Q: How does the starting minibinder sit on its target, a MarR family transcriptional regulator from [Eubacterium] brachy?

Target: MNYDKAIDEMLFLTHRLHSTALKDAVNLHRGELAILGYLHDKQSTVTPSALSDFMKISTARVTASLNTLEKKGFITRCHSQDDRRKVNVAITALGSETFVKIQENVKNNYRQLFNILGENDVKELIRILKRICDSTEW

Starting design: PETLVEKLRRARDSFARQLAEKYGPDKAFRILYGDDDDDDDDDEEMIALAPMYNLLKRILAILSSQ

Predicted starting complex, target first:
Amino acid sequence: MNYDKAIDEMLFLTHRLHSTALKDAVNLHRGELAILGYLHDKQSTVTPSALSDFMKISTARVTASLNTLEKKGFITRCHSQDDRRKVNVAITALGSETFVKIQENVKNNYRQLFNILGENDVKELIRILKRICDSTEW
Amino acid sequence: PETLVEKLRRARDSFARQLAEKYGPDKAFRILYGDDDDDDDDDEEMIALAPMYNLLKRILAILSSQ
């Protein structure tokens, strides 16, 4: 079974679930992982304010996660020349490589799940999750 | 015939066993039933595996409440 399309749908849905009844379950991802993914996809520097907006958490929570990621060597921070209070955040090569390894492990875990479910129940699970994401009555 | 909910439970339990086998019962117990830990030594497999277990647990809770 090739589940690549269903895996992509699950990754998209779990990203979207943070604003639904499943938001606590979606926050099972460590905040650090979400930051790494965002920076990996952007391929440019961003501000902590942009990260706060993306993650829907306080800038204090973002700053704590950035401290951890910098300690691990996964990001760099530098101050803007125009405003030393502004910080530009970028992913390192180590951070990007680490994110890719984590992402492949996540995909492999979805393949294991989908092999247990089988094709029809994968479709049913995705249908249920889409309904939760799109419903205004939940 | 096994239902979707029964398959999801079996999958959840399979991921819990993988955690226990790879990291030992004490660390797996803290991940599954204790505090969100602060272990900076988590490897790439742990980071991917624990969220899968927790996602399945929440999906099952939602499906059981309906």

A: It uses helices 1 and 3. On helix 1, L4, K7, L8 and A11 gather around the target's I116, L117 and D121, while F15 and Q18 meet its Q112. Along helix 3, E44, I47 and A48 cover the target's surface from T98 to N109, and M52, L56, I59, I62 and L63 follow a hydrophobic track including target Y110, L113, L125, I128 and I132. An acidic binder loop adds a salt bridge from D40 to target K71. Every structure and outcome discussed here is a computational prediction, not a measurement. Each candidate is built from the best design so far, the template, and compared with it.

Q: What happens with E44P+M52F+R58S?

A: The candidate ranks far lower. In the template, E44 lies against target T98, K101 and I102, M52 against target N109 and Y110, and R58 against target A25. Afterwards, the binder cannot be placed reliably. Proline can disturb a helix, phenylalanine is stiffer than methionine and serine lacks arginine's reach, but this candidate cannot separate those effects.

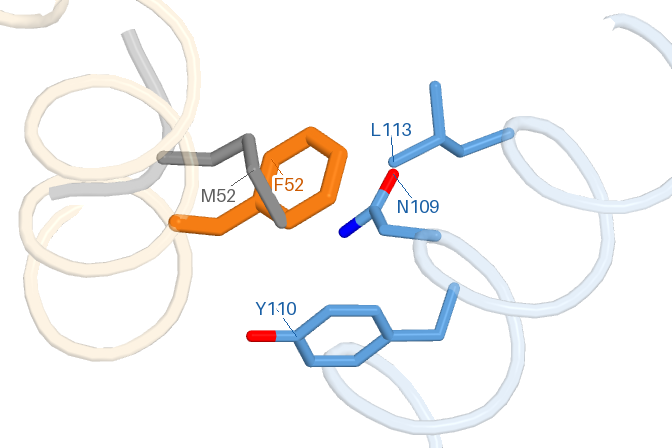
M52F beside target N109, Y110 and L113, with the old side chain gray, the new one orange and target residues blue. The close-ups each come from a single predicted structure, whose polar contacts are dashed; only those that persist from model to model count as bonds in the text.

Q: And F15T+D39K+D40E?

A: These edits are predicted to be very harmful. F15 covers target N109, Q112 and L113, D40 pairs with target K71, and D39 has no regular partner. The new arrangement is uncertain. Replacing a broad ring with small threonine may be costly, though the loop edits could also matter.

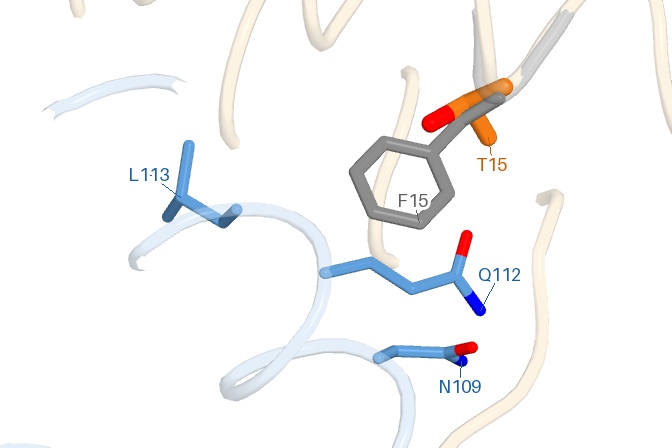
F15T laid onto the template's pose, near target N109, Q112 and L113.

Q: How does D40T+E45Y+M52Y fare?

A: It ranks far lower, with no dependable pose. Threonine removes the charge that pairs with target K71, one tyrosine replaces a glutamate that only grazes target N105, and the other replaces the flexible methionine against target N109 and Y110. Both candidates with a ring at 52 do badly, but neither tests it alone.

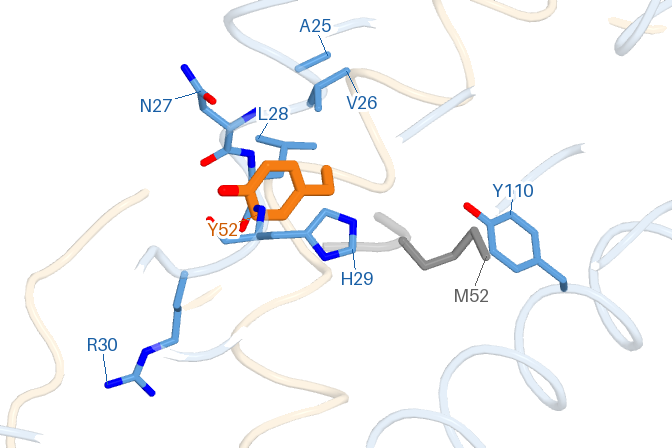
M52Y laid onto the template's pose, near target A25 through R30 and Y110.

Q: What about L4M?

A: It is predicted to be harmless, but brings no gain, so L4 stays. Leucine touches target L117, D121 and E124, and methionine trades L117 for L125. A similarly sized hydrophobic side chain seems to serve equally well.

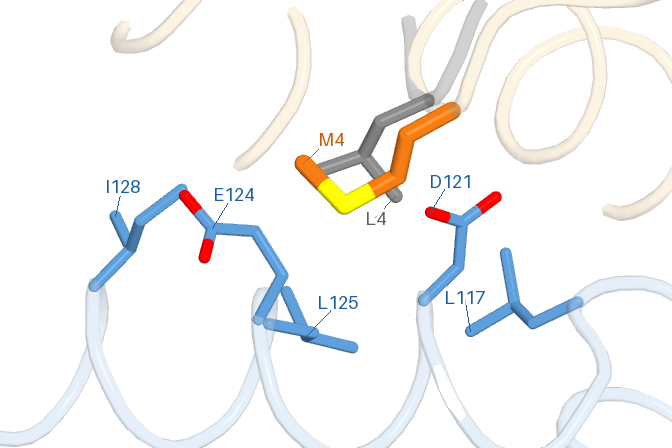
L4M among target L117, D121, E124 and L125.

Q: What comes of L8Y+N54M+I59V?

A: The result ranks far below the template. L8 normally rests on target L117 and I59 on target L125 and L129, while N54 makes no lasting contact. The candidate's own contacts are unclear. Tyrosine might crowd one hydrophobic patch while the shorter valine underfills another.

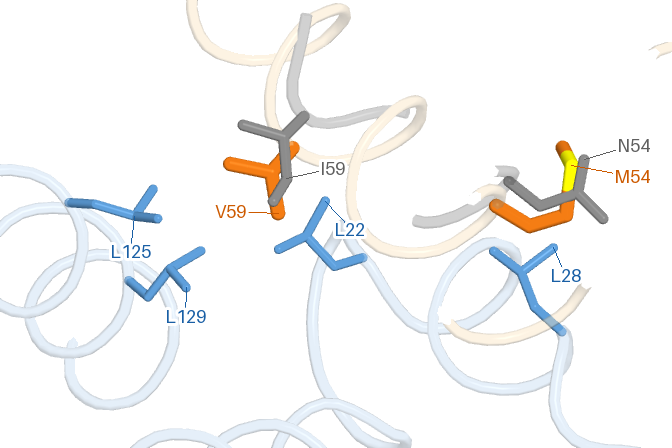
I59V and N54M laid onto the template's pose, near target L22, L28, L125 and L129.

Q: And L49Y?

A: This single edit is predicted to be very harmful. L49 only brushes target N109, tyrosine finds no consistent partner, and the binder's L4 loses target L117. That distant loss suggests the binder shifts, but the local contacts do not explain so large a drop.

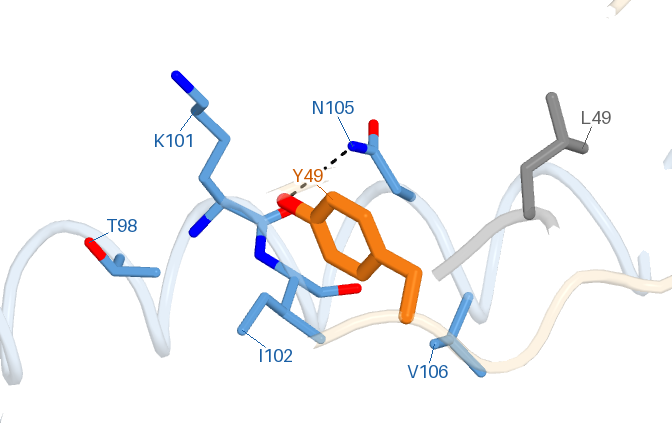
L49Y near target T98, K101, I102, N105 and V106, with the old binder laid onto the new pose.

Q: What does L63G do?

A: The candidate ranks far lower. L63 sits against target I128, and with glycine there the binder has no clear placement. Glycine both removes the hydrophobic side chain and tends to loosen helices, and either effect could be responsible.

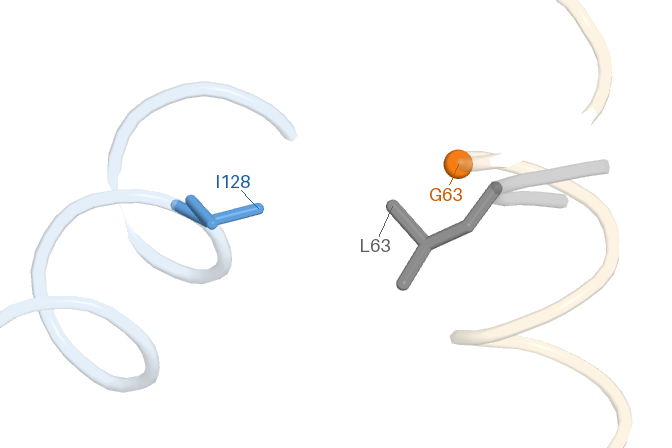
L63G opposite target I128.

Q: How about K7F+L8K+D42E?

A: The combination is predicted to be very harmful, leaving the pose unresolved. K7 lies along target I116 and L117, hydrogen bonds to the L117 backbone and forms a salt bridge with target D121. Phenylalanine can make neither polar interaction. L8K also puts a charge where leucine meets target L117, while D42 has no steady contact to lose. The helix edits are plausible causes, though neither is isolated.

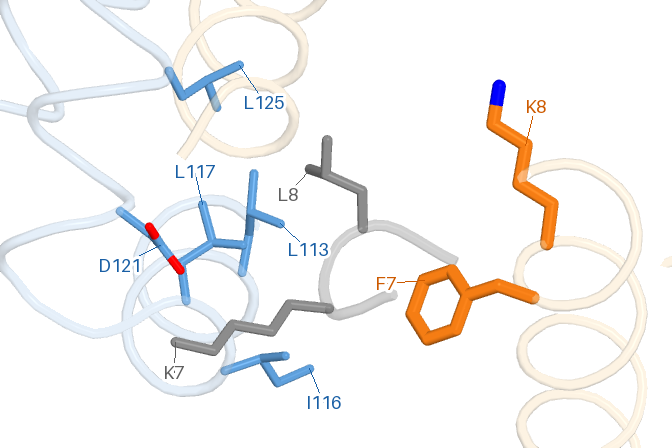
K7F and L8K laid onto the template's pose, near target I116, L117 and D121.

Q: What is the effect of I47Y?

A: It ranks about level and is not kept. Tyrosine preserves isoleucine's contact with target I102 and adds a hydrogen bond to target K72, while binder E44 loses target T98. There appears to be room for a ring, but an extra hydrogen bond need not improve a design.

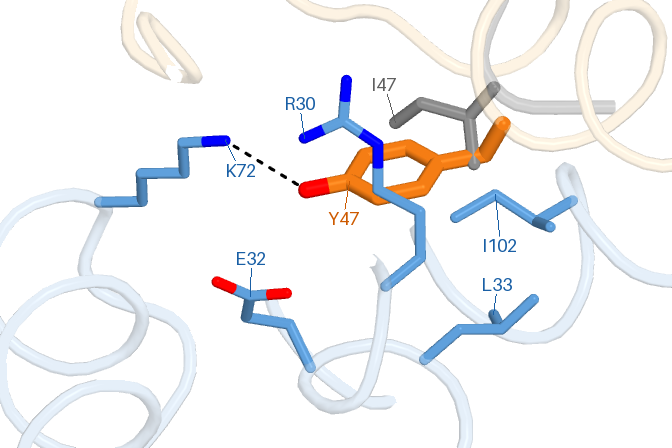
I47Y with target L33, K72 and I102.

Q: And I62F?

A: This candidate ranks higher and becomes the template. Isoleucine touches target L22 and I132. Phenylalanine keeps I132 and exchanges L22 for target W138, which the binder's R58 now meets too. The ring probably suits tryptophan's broad aromatic surface better than a branched side chain does.

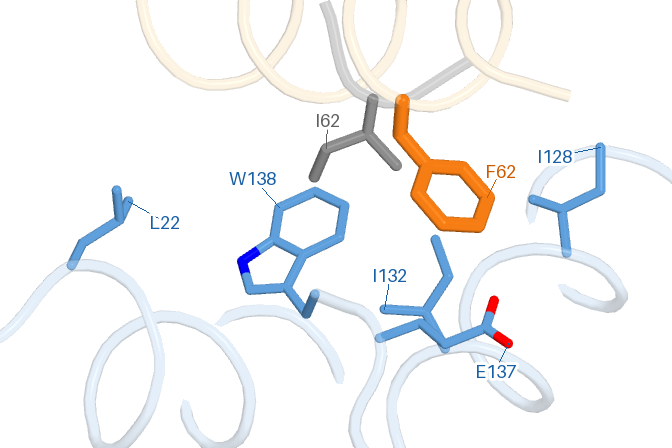
I62F among target L22, I128, I132 and W138.

Q: With F62 in place, what does L4F+D41E+E45F give?

A: It ranks far lower, and no trustworthy pose emerges. Of the original residues, only L4 is well engaged, against target L117, D121 and E124. D41 has no regular partner and E45 skims target N105. A rigid ring may fit position 4 less easily than methionine does, but this is also another poor candidate with a ring at 45.

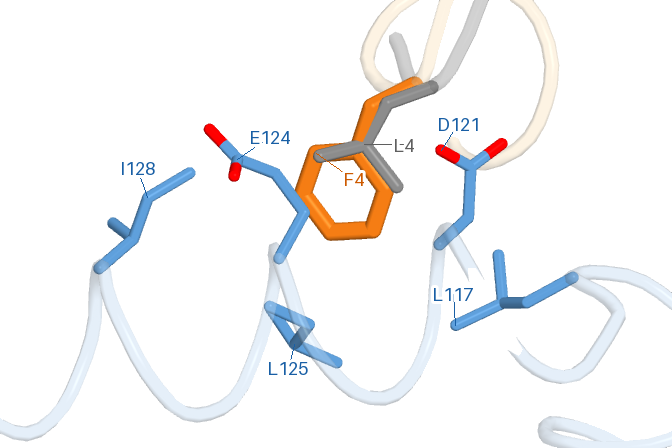
L4F laid onto the template's pose, near target L117, D121 and E124.

Q: What about L8M+D41F+L49K?

A: Together they are predicted to be very harmful. The template has L8 on target L117, D41 unengaged and L49 at the fringe of target N109, whereas the candidate's placement is uncertain. These sparse contacts explain little, although the leucines might also support the binder's own fold.

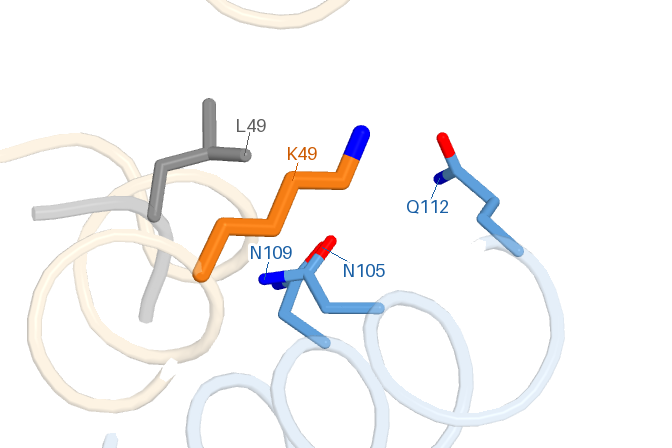
L49K laid onto the template's pose, near target N105, N109 and Q112.

Q: How does A11G compare?

A: It ranks far lower. Alanine's methyl group rests on target I116, and without it the binder has no reliable pose. As at position 63, glycine may cost both packing and helix stability, even though very little is removed here.

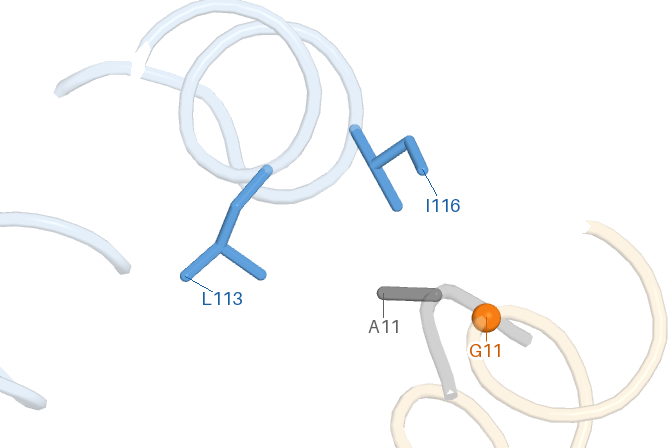
A11G laid onto the template's pose, near target L113 and I116.

Q: And L8F+F15L+D41Y?

A: This set ranks far below the template. It enlarges the residue on target L117, removes the ring beside target N109 and Q112, and puts tyrosine at an unengaged loop position. No new contacts can be assigned with confidence. Hydrophobic character alone may not suffice on helix 1, though D41Y clouds that reading.

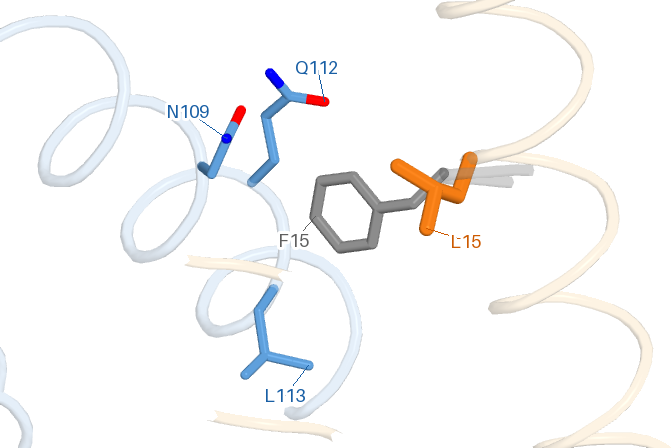
F15L laid onto the template's pose, near target N109, Q112 and L113.

Q: What does E44P do by itself?

A: It is predicted to be harmless, and the template keeps E44. Proline holds target K101 and I102 but not T98, and binder D42 gains a salt bridge to target K72. Proline is probably tolerated because it sits near the start of helix 3, where its missing backbone hydrogen matters little. This points toward M52F or R58S in the earlier combination, although the template has since changed.

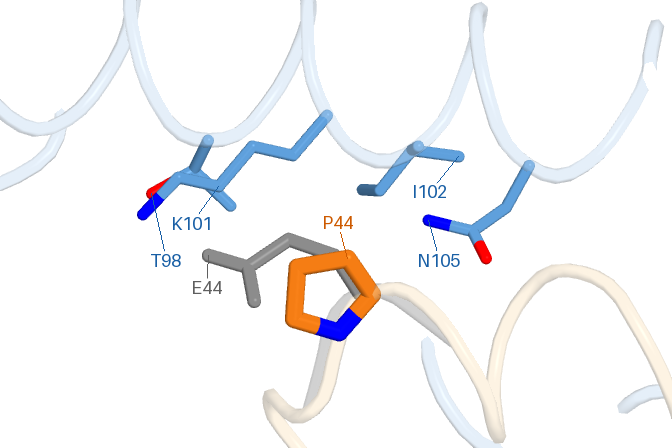
E44P beside target T98, K101, I102 and N105.

Q: How about R10K?

A: The ranking is essentially unchanged, so R10 stays. Arginine only just reaches target I116, and lysine makes no persistent contact. Keeping the charge at a peripheral position seems to alter little.

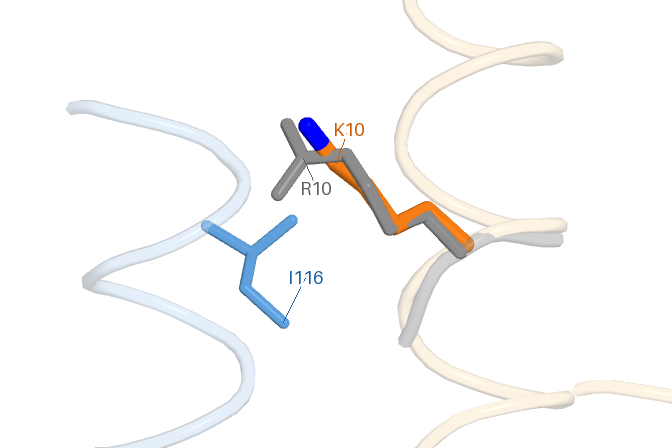
R10K near target I116.

Q: What happens with D42T+P51M+L55F?

A: These edits are predicted to be helpful, and all enter the template. Neither D42 nor P51 has a steady partner, but T42 meets target F74 and M51 reaches target L33 and V106. F55 keeps leucine's contacts with target T14 and Y110 and adds target M10 and L129, while binder I59 loses L129. The larger side chains plausibly fill unused hydrophobic space, and removing a proline from within helix 3 may steady it. No single edit can take the credit.

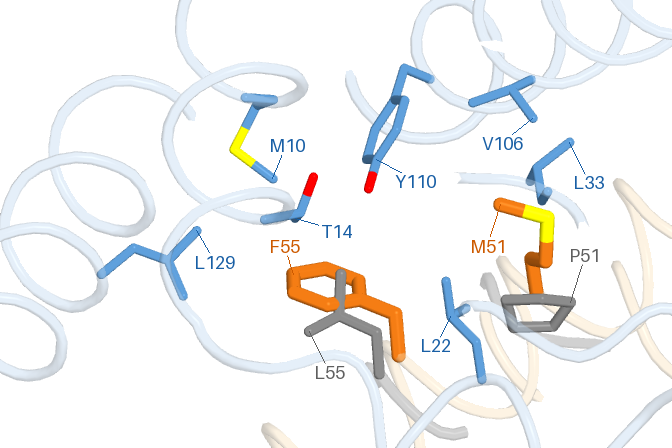
L55F and P51M among target M10, T14, L33, V106, Y110 and L129.

Q: And K7Y+D39Y+N54L?

A: The candidate ranks far lower and lacks a convincing pose. Tyrosine cannot reproduce K7's salt bridge to target D121 and may also lose its hydrogen bond to the target's L117 backbone. D39 merely grazes target K72, and N54 is unengaged. Losing K7 is a reasonable explanation, but it is never edited alone.

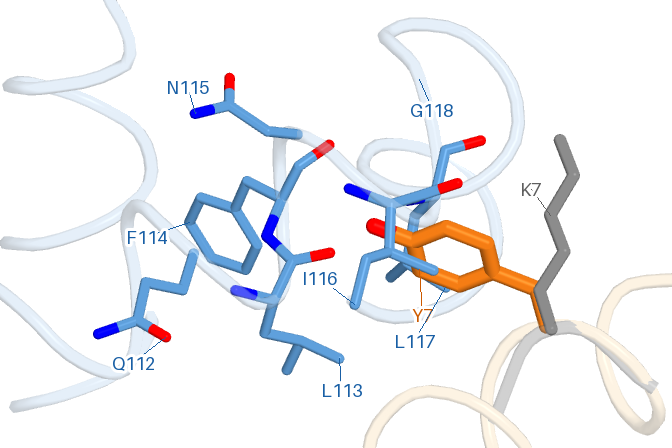
K7Y laid onto the template's pose, near target Q112 through G118.

Q: Which design is best overall?

A: The one carrying D42T+P51M+L55F+I62F, which ranks far higher than the start and has a confidently predicted interface.

Final design: PETLVEKLRRARDSFARQLAEKYGPDKAFRILYGDDDDDDDTDEEMIALAMMYNFLKRILAFLSSQ

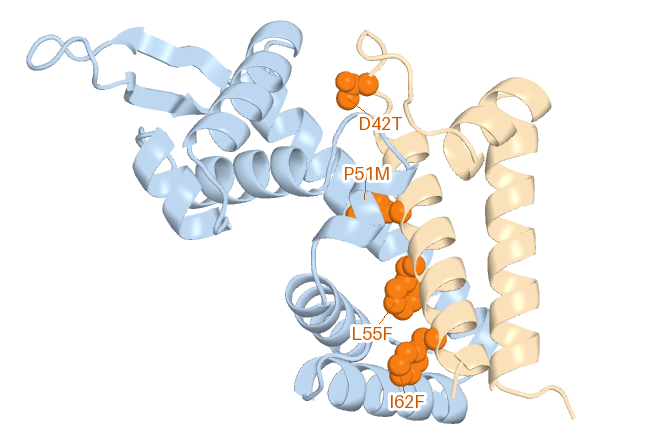
The whole final complex, with the target pale blue, the binder pale orange and side chains that differ from the start as orange spheres.

Q: What does this target want from a binder?

A: The predictions favor a well-filled hydrophobic face on helix 3. That means an aromatic ring at 62 against target I132 and W138 and, supported only as a group, a ring at 55 by target M10 and Y110, methionine at 51 by target L33 and V106, and the loop's T42 on target F74. Small A48, flexible M52 and aliphatic L56, I59 and L63 complete that face.

On helix 1, they favor leucine or methionine at 4 and alanine at 11. They also support keeping positively charged K7 by target D121, L8 on target L117 and F15 over target N109 and Q112, though that evidence comes from combined edits.

The clearest things to avoid are glycine at 11 or 63 and tyrosine at 49. Rings at 4, 7, 8, 45 and 52 are suspect, but appear only in combinations. Lysine at 10, proline at 44 and tyrosine at 47 are tolerated without predicted benefit.